# Designing a nanobody against a Corynebacterium PIN-family toxin

The target is the PIN-family toxin component of a Corynebacterium toxin-antitoxin system, or possibly one domain of it. The site is a mostly helical surface that mixes hydrophobic side chains with charged and polar ones.

Target sequence: MMYLLDANILMSAADSHYPIEVVPGFWREVLELLDSNQARIHRSVYDELVQYRQKWLYGWVKDNIHHAHILDLDKEQLIKLALVTEWVQHERQPPYRQENLSKFLSGADPQIIAAAMSIEAVIVTYEKGTSNPKSRKVKIPDVASHFGVSCMSPIDMFMKCKRVL

Starting nanobody: QVQLVESGGGLVQAGGSLRLSCAASGFTSSIRIAWWYRQAPGKEREWVAAILWSDGSTWYADSVKGRFTISRDNAKNTVYLQMNSLKPEDTAVYYCNVTVREPGGGYSEYWGQGTQVTVSA

Backbone model:
Amino acid sequence: MMYLLDANILMSAADSHYPIEVVPGFWREVLELLDSNQARIHRSVYDELVQYRQKWLYGWVKDNIHHAHILDLDKEQLIKLALVTEWVQHERQPPYRQENLSKFLSGADPQIIAAAMSIEAVIVTYEKGTSNPKSRKVKIPDVASHFGVSCMSPIDMFMKCKRVL
Amino acid sequence: QVQLVESGGGLVQAGGSLRLSCAASGFTSSIRIAWWYRQAPGKEREWVAAILWSDGSTWYADSVKGRFTISRDNAKNTVYLQMNSLKPEDTAVYYCNVTVREPGGGYSEYWGQGTQVTVSA
Repeated sequence: MMYLLDANILMSAADSHYPIEVVPGFWREVLELLDSNQARIHRSVYDELVQYRQKWLYGWVKDNIHHAHILDLDKEQLIKLALVTEWVQHERQPPYRQENLSKFLSGADPQIIAAAMSIEAVIVTYEKGTSNPKSRKVKIPDVASHFGVSCMSPIDMFMKCKRVL
Repeated sequence: QVQLVESGGGLVQAGGSLRLSCAASGFTSSIRIAWWYRQAPGKEREWVAAILWSDGSTWYADSVKGRFTISRDNAKNTVYLQMNSLKPEDTAVYYCNVTVREPGGGYSEYWGQGTQVTVSA
């Protein structure tokens, strides 16, 4: 089982959920999954993390995230990305609101979904899907589900991997 | 289906610039991504630039970042590759490629015949 980590699980962990001084185990266990090739960070997510305003997270990423942990973009992912961007912009019914599309398309979310399609990975995110199939908001789990990609929370990932923080 | 014709290749001195064009005809509404590839003598064909049809986003191989620019002209159904600061190692046959969506939900590719670019020292 390959896990692909969304930026928000590290950003939210650093800002509130798992600060290093209170829950150092979160950071240790994430790194152990990366070191064992059970998890990967997409290049687009890495780029978001190093641009994020939180200095401690930037330092942690720079010190701990290495070339072997990063999934770089390739031809197959670009083909899947074309599928994702075409569907969200032009095929989904009802159409998403333009402002929600612009936000989704400007970040790493479509690239993470395309990468998960390409390598058959599960996306790990705090984002929740909607119960309303007519929602005009773009959510990672809803788009991923359309393309046959599963999502789960970090806690669910740790439970599946039998990891203890 | 889709036919592609490249033009604009030729001989240029190192440090120079060249602009390649790829004119698409046929069922062009099925195009989802356009590519430029190159193949140097004795080497495998490699991808160098891509542009998404849906939003115009672009991607580049590391070897050409900052020097090459892929673009398209919607009115002419033409894809361009602007090549600046050319080096002898850029010498290759350059191919246009498009990825199209098939009616069954899959993808297929169409290739142009290629255009030679030669960069002299």

Numbering is sequential along each chain, without an antibody scheme. Every structure and binding change here is a computational prediction, not an observation.

The target's L73, L78, I79, L81, A82 and L83 form a hydrophobic patch, flanked by K75 and by T85, E86 and E91. Each round mutates the incumbent, the best design so far.

## The rim of the site

Round 1. Should S to Y at position 57 be a priority when choosing binders to make?

Prediction: No, binding falls, and the starting design remains the incumbent. The binder's S57, in CDR2, has no lasting contact, whereas tyrosine reaches target L105, and binder D55 gains a hydrogen bond to target Q89. However, binder R32 and L52 lose their packing against target E86 and L81, and binder S54 loses its hydrogen bond to target T85. Reaching outward may unsettle the central contacts.

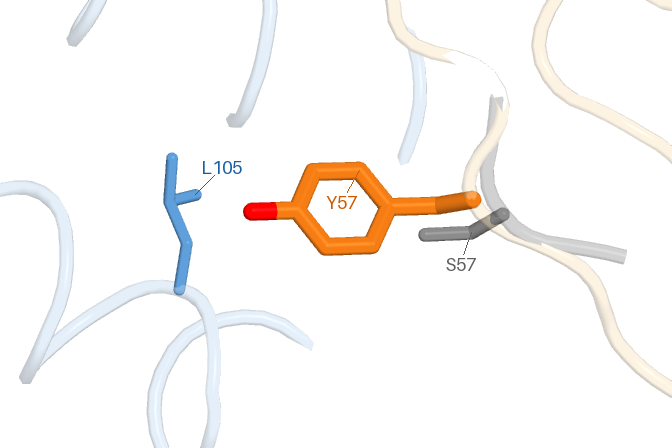
S to Y at position 57 beside target L105, with the old side chain gray, the new one orange and the target blue. Each close-up shows one of several predicted models, with close polar atoms joined by dashes; the text follows the consensus of the predictions, so the two can differ.

Round 2. Does R to K at position 101 raise, lower or preserve binding?

Prediction: It raises binding and is carried forward. In CDR3, the arginine's salt bridge with target E91 dwindles to a faint lysine contact, while binder S54 gains contact with target E86. The bridge appears dispensable, but these contacts do not clearly explain the gain.

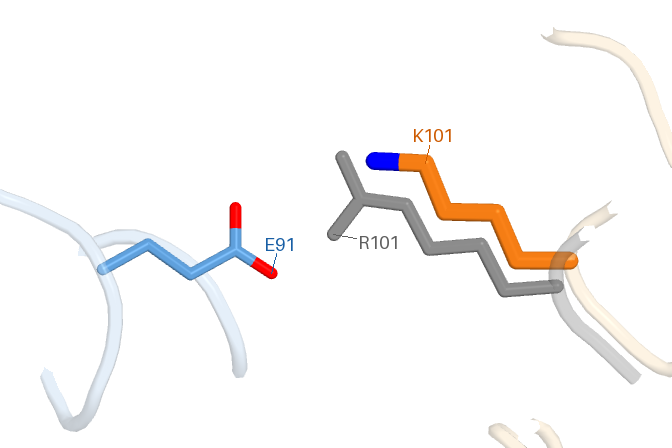
R to K at position 101, with target E91.

## Around the central helix

Round 3. Are S to V at position 54, Y to D at position 107 and E to D at position 109 bad news for binding?

Prediction: No, they are good news, and all three join the incumbent. In CDR2, valine gives up serine's hydrogen bonds to target T85, Q89 and H90 but still rests against T85 and E86. In CDR3, D107 only grazes target I79, where tyrosine covered I79 and L83, and D109 keeps the salt bridge to target K75. Binder T99 leaves target I79, while R32 in CDR1 settles against target A82 and L83 and pairs with E86. This round alone cannot apportion the credit.

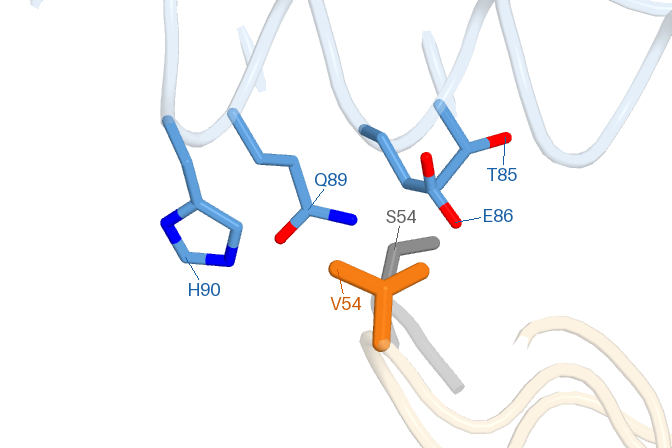
S to V at position 54, with target T85, E86, Q89 and H90.

Round 4. How does affinity change with R to Y at position 32, W to R at position 35, L to I at position 52 and V to T at position 54?

Prediction: Affinity falls sharply, and the set is dropped. No reliable bound structure emerges, so only the old contacts are known. Tyrosine cannot replace binder R32's salt bridge, and arginine at 35 would put a positive charge where tryptophan meets target K75 and L78. Either could hurt, as could altering the CDR2 side chains against the helix.

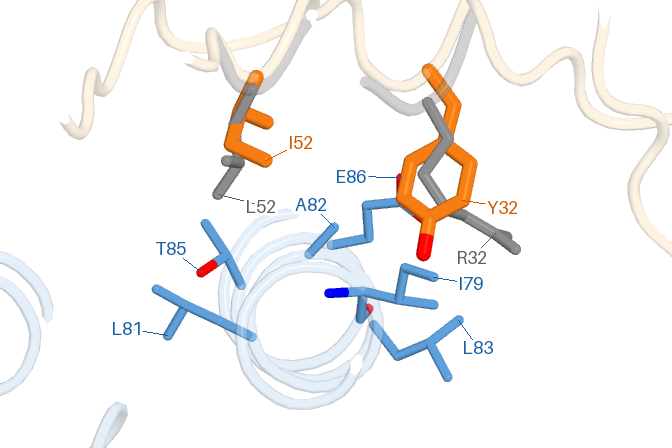
R to Y at position 32 and L to I at position 52, overlaid on the incumbent's pose, with target A82, L83 and E86.

Round 5. Does D to Y at position 107 deserve priority?

Prediction: No, binding falls steeply, and aspartate stays. Tyrosine regains target I79 and L83, and binder T99 returns to I79. But binder R32 loses target A82 and L83, and framework Y37 loses its hydrogen bond to target K75. The ring probably competes with R32 for space, suggesting that its removal helped in round 3.

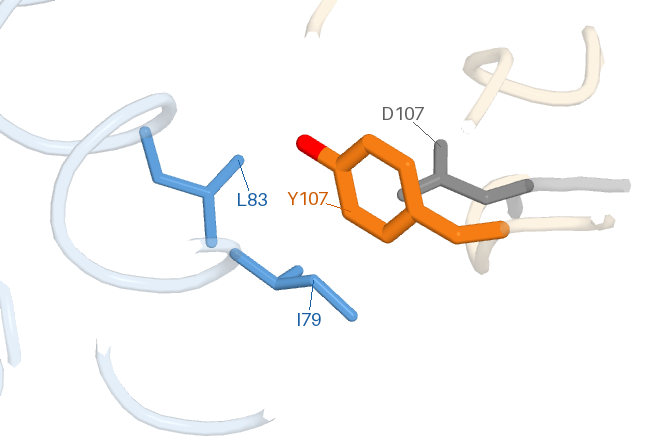
D to Y at position 107, with target I79 and L83.

Round 6. Does V to G at position 54 strengthen binding, weaken it or leave it unchanged?

Prediction: It greatly weakens binding, so valine stays. Glycine has no side chain to lay against target T85 and E86. Binder R32 also loses its packing with target L83 and E86, and binder Y37 its bond to target K75. Valine may both fill space and steady the loop.

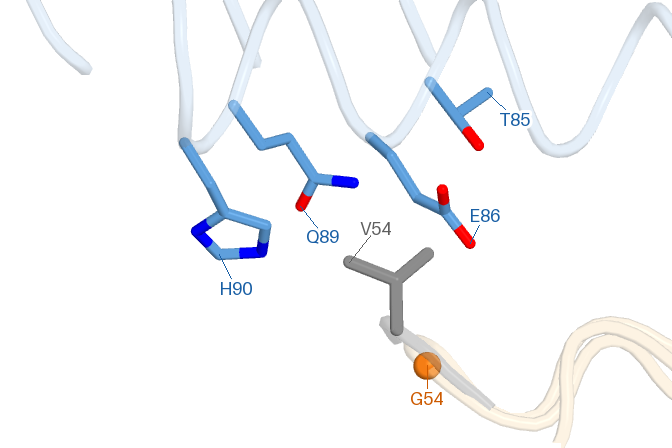
V to G at position 54, with target T85, E86, Q89 and H90.

Round 7. Is it bad news to combine I to L at position 33, V to F at position 54, D to Y at position 55 and D to E at position 109?

Prediction: Yes, binding drops heavily, and the incumbent stands. In CDR1, residue 33 shifts from target I79 and A82 to L78 and I79. Phenylalanine loses valine's hold on target T85 and E86, and tyrosine trades a hydrogen bond to target Q89 for contact with L105. Binder E109 still pairs with target K75, but binder R32, Y37 and W47 lose target L83, K75 and L78, respectively. The aromatic rings may fit poorly, though neither is tested alone.

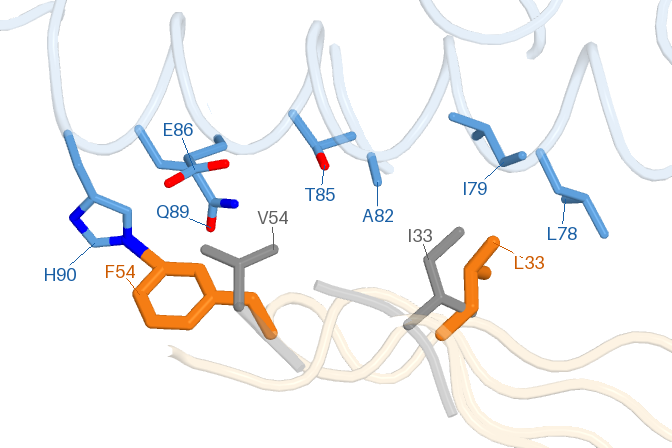
I to L at position 33 and V to F at position 54, with target L78, I79, A82, T85 and E86.

## The charged contacts and CDR2

Round 8. What happens to affinity with R to N at position 32, S to N at position 57 and D to T at position 109?

Prediction: It falls sharply, and none is kept. The model cannot place the binder with confidence. Position 57 had no lasting contact, but neutralizing 32 and 109 removes the salt-bridge partners of target E86 and K75, a plausible cause.

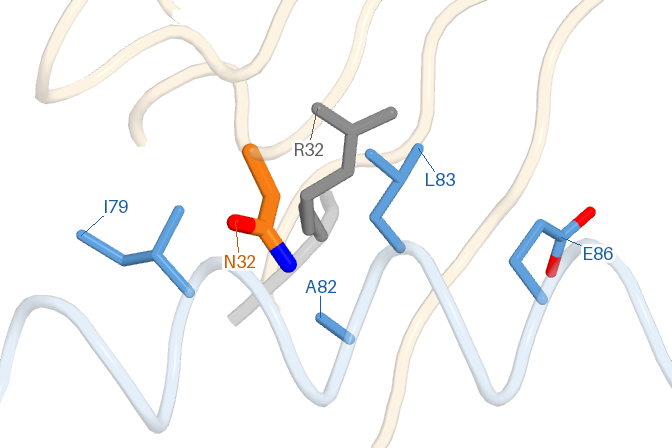
R to N at position 32, with target I79, A82, L83 and E86.

Round 9. Should one prioritize R to K at position 32, L to Y at position 52, D to Y at position 55 and W to E at position 59?

Prediction: No, binding falls far, with no dependable pose, and the set is discarded. Lysine keeps the charge at 32, but tyrosines replace the partners of target L81, A82 and Q89. Binder W59 lies against target L73, L78, L81 and Q111, a mostly greasy surface likely to suit glutamate badly. No single culprit is isolated.

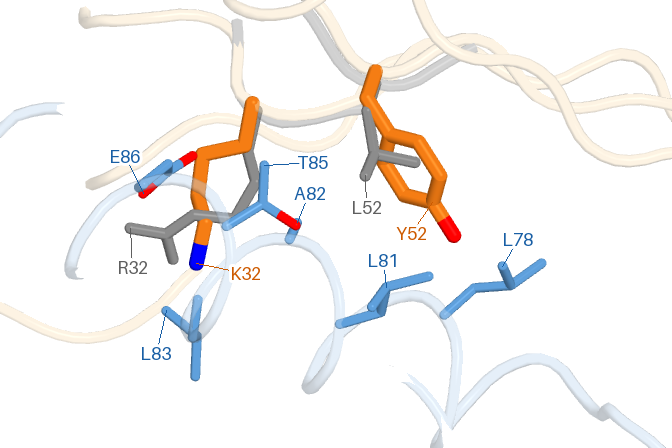
R to K at position 32 and L to Y at position 52, overlaid on the incumbent's pose, with target L81, A82, L83 and E86.

Round 10. Is binding raised, lowered or preserved by A to S at position 50, L to F at position 52, D to Y at position 55 and D to L at position 107?

Prediction: It is much lowered, and the incumbent stays. The binding arrangement becomes uncertain. Binder A50 and D107 had only skimmed target L78 and I79. The larger rings at 52 and 55 may crowd the helix around target L81, A82 and Q89, but the effects cannot be separated.

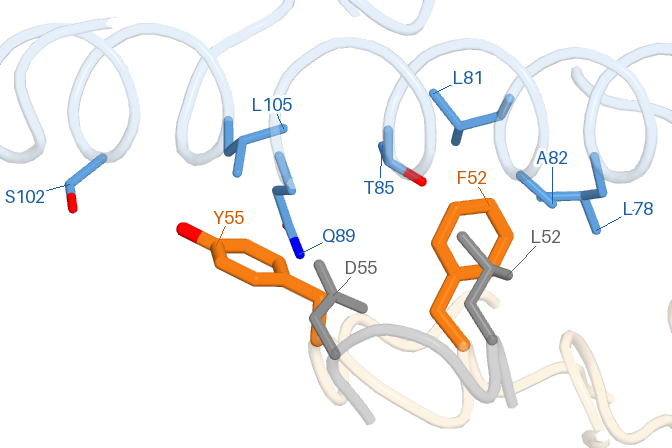
L to F at position 52 and D to Y at position 55, with target L81, A82, Q89 and L105.

## Facing the hydrophobic patch

Round 11. Is A to D at position 50 bad news for binding?

Prediction: Yes, very bad, and alanine stays. No trustworthy complex emerges. Although this CDR2 alanine only brushes target L78, aspartate would probably bury a charge beside that leucine or disturb the binder's own packing.

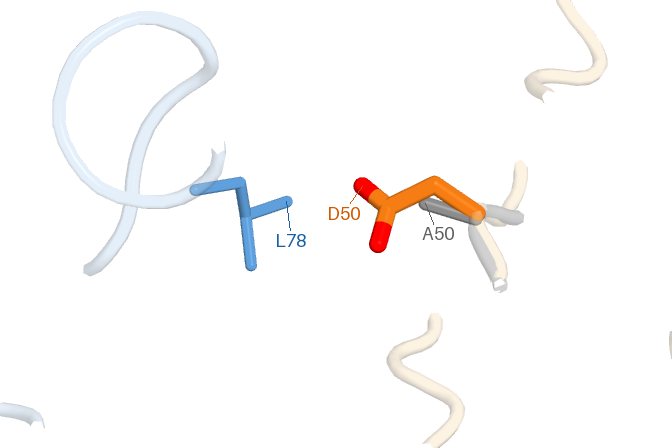
A to D at position 50, overlaid on the incumbent's pose, with target L78.

Round 12. What change in affinity follows R to G at position 32?

Prediction: Affinity plunges, leaving no convincing pose, and arginine stays. Its long side chain lies along target A82 and L83 and ends in a charge that pairs with E86. Glycine offers neither feature, so this lone mutation points to binder R32 as an anchor.

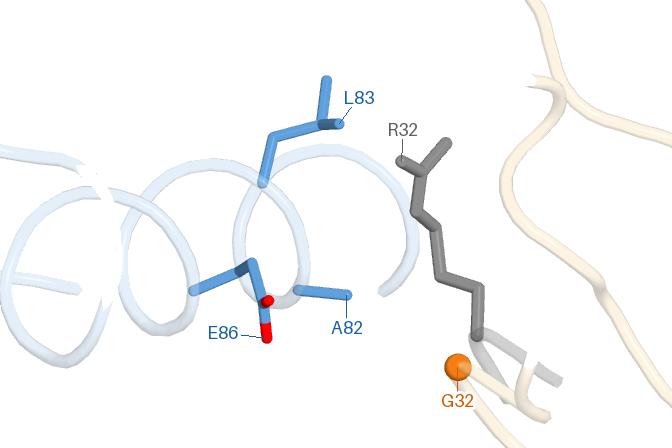
R to G at position 32, with target A82, L83 and E86.

Round 13. Is L to R at position 52 worth prioritizing?

Prediction: No, binding falls steeply, and leucine stays. The variant has no well-defined bound structure. Leucine fits against target L81 and A82, where a longer, charged side chain is probably hard to accommodate.

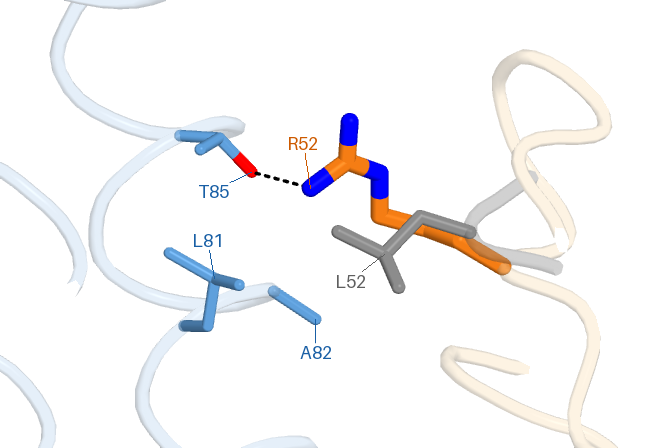
L to R at position 52, with target L81, A82 and T85.

## The face around target K75

Round 14. Do I to V at position 33, W to L at position 35, D to N at position 55 and V to I at position 100 raise, lower or preserve binding?

Prediction: They raise it, and all four are carried forward. Residue 33 moves from target I79 and A82 to L78 and I79, while residue 35 keeps target K75 but releases L78. Asparagine trades the hydrogen bond to target Q89 for light contact with T85 and Q89. Position 100 has no persistent contact either way.

Binder N97 now hydrogen-bonds to target K75 in place of Y37, and binder T99 meets target I79. Binder W47 and R32 lose their packing with target L78 and E86, though R32's salt bridge survives. Smaller side chains at 33 and 35 may let CDR3 approach, but no mutation can be credited alone.

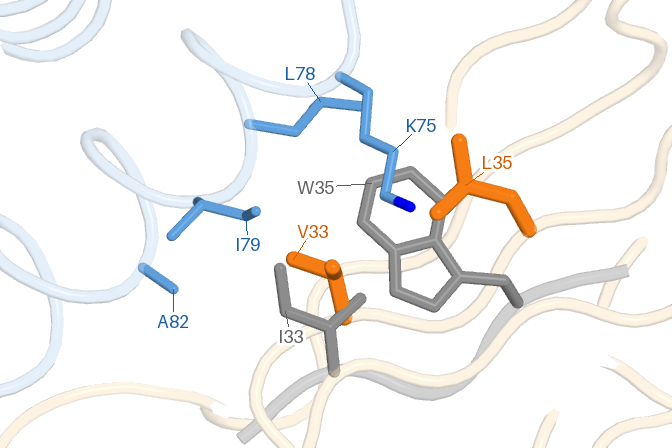
I to V at position 33 and W to L at position 35, with target K75, L78, I79 and A82.

Round 15. Are R to G at position 32, A to W at position 50, N to Y at position 55 and W to I at position 59 bad news for binding?

Prediction: Yes, the loss is large, no credible pose emerges, and the incumbent holds. Removing binder R32 could suffice, given round 12. The set also adds bulk near target L78 and Q89 and shrinks the side chain covering target L73, L78 and L81.

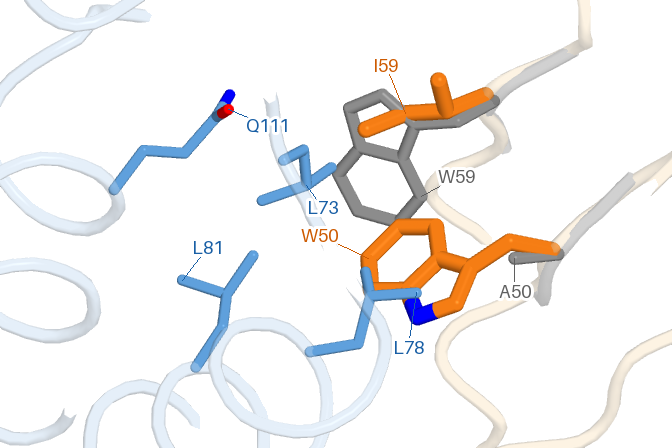
W to I at position 59 and A to W at position 50, overlaid on the incumbent's pose, with target L73, L78 and L81.

Round 16. How does affinity respond to D to V at position 109?

Prediction: It falls, and aspartate stays. The salt bridge to target K75 gives way to a marginal contact. Binder N97 also loses its bond to that lysine, and binder V33 loses target I79. The acid probably holds the lysine in place for its other partner.

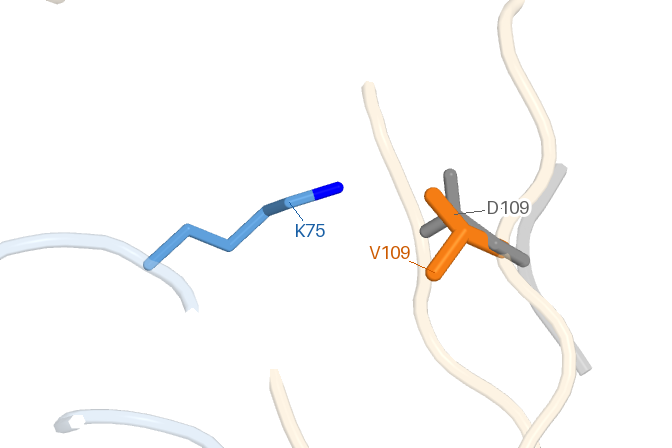
D to V at position 109, with target K75.

## What this target wants

The best design comes from round 14 and is predicted to bind far better than the start, with a confidently modelled interface.

Final sequence: QVQLVESGGGLVQAGGSLRLSCAASGFTSSIRVALWYRQAPGKEREWVAAILWVNGSTWYADSVKGRFTISRDNAKNTVYLQMNSLKPEDTAVYYCNVTIKEPGGGDSDYWGQGTQVTVSA

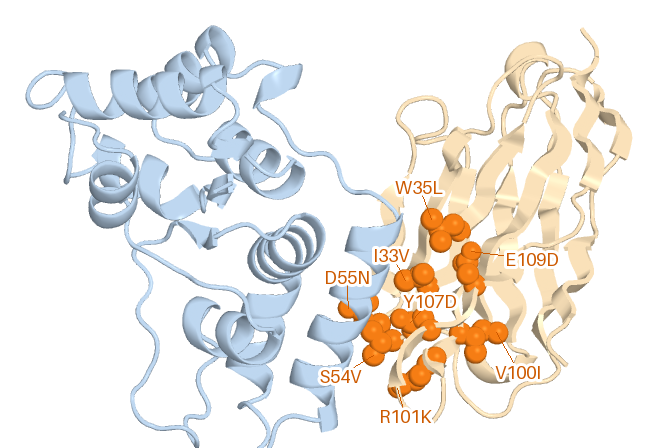
The final complex, with the target pale blue, the binder pale orange and side chains that differ from the start as orange spheres.

The predictions favor a hydrophobic center between charged anchors. On the binder, V33, L52, W59 and T99 cover the target's patch from L73 to A82, and a compact V54 rests on target T85 and E86. Binder R32 supplies both reach across target A82 and L83 and a salt bridge to E86, which binder K101 also pairs with in the final model. Target K75 is best met by an acid at binder position 109, alongside N97 and L35.

The predictions disfavor glycine at binder positions 32 and 54, aspartate at 50, arginine at 52, valine at 109 and tyrosine at 57 or 107. Tyrosine at 55 also appears only in losing designs, though never alone. An added contact seems to be a poor trade when it dislodges an anchor.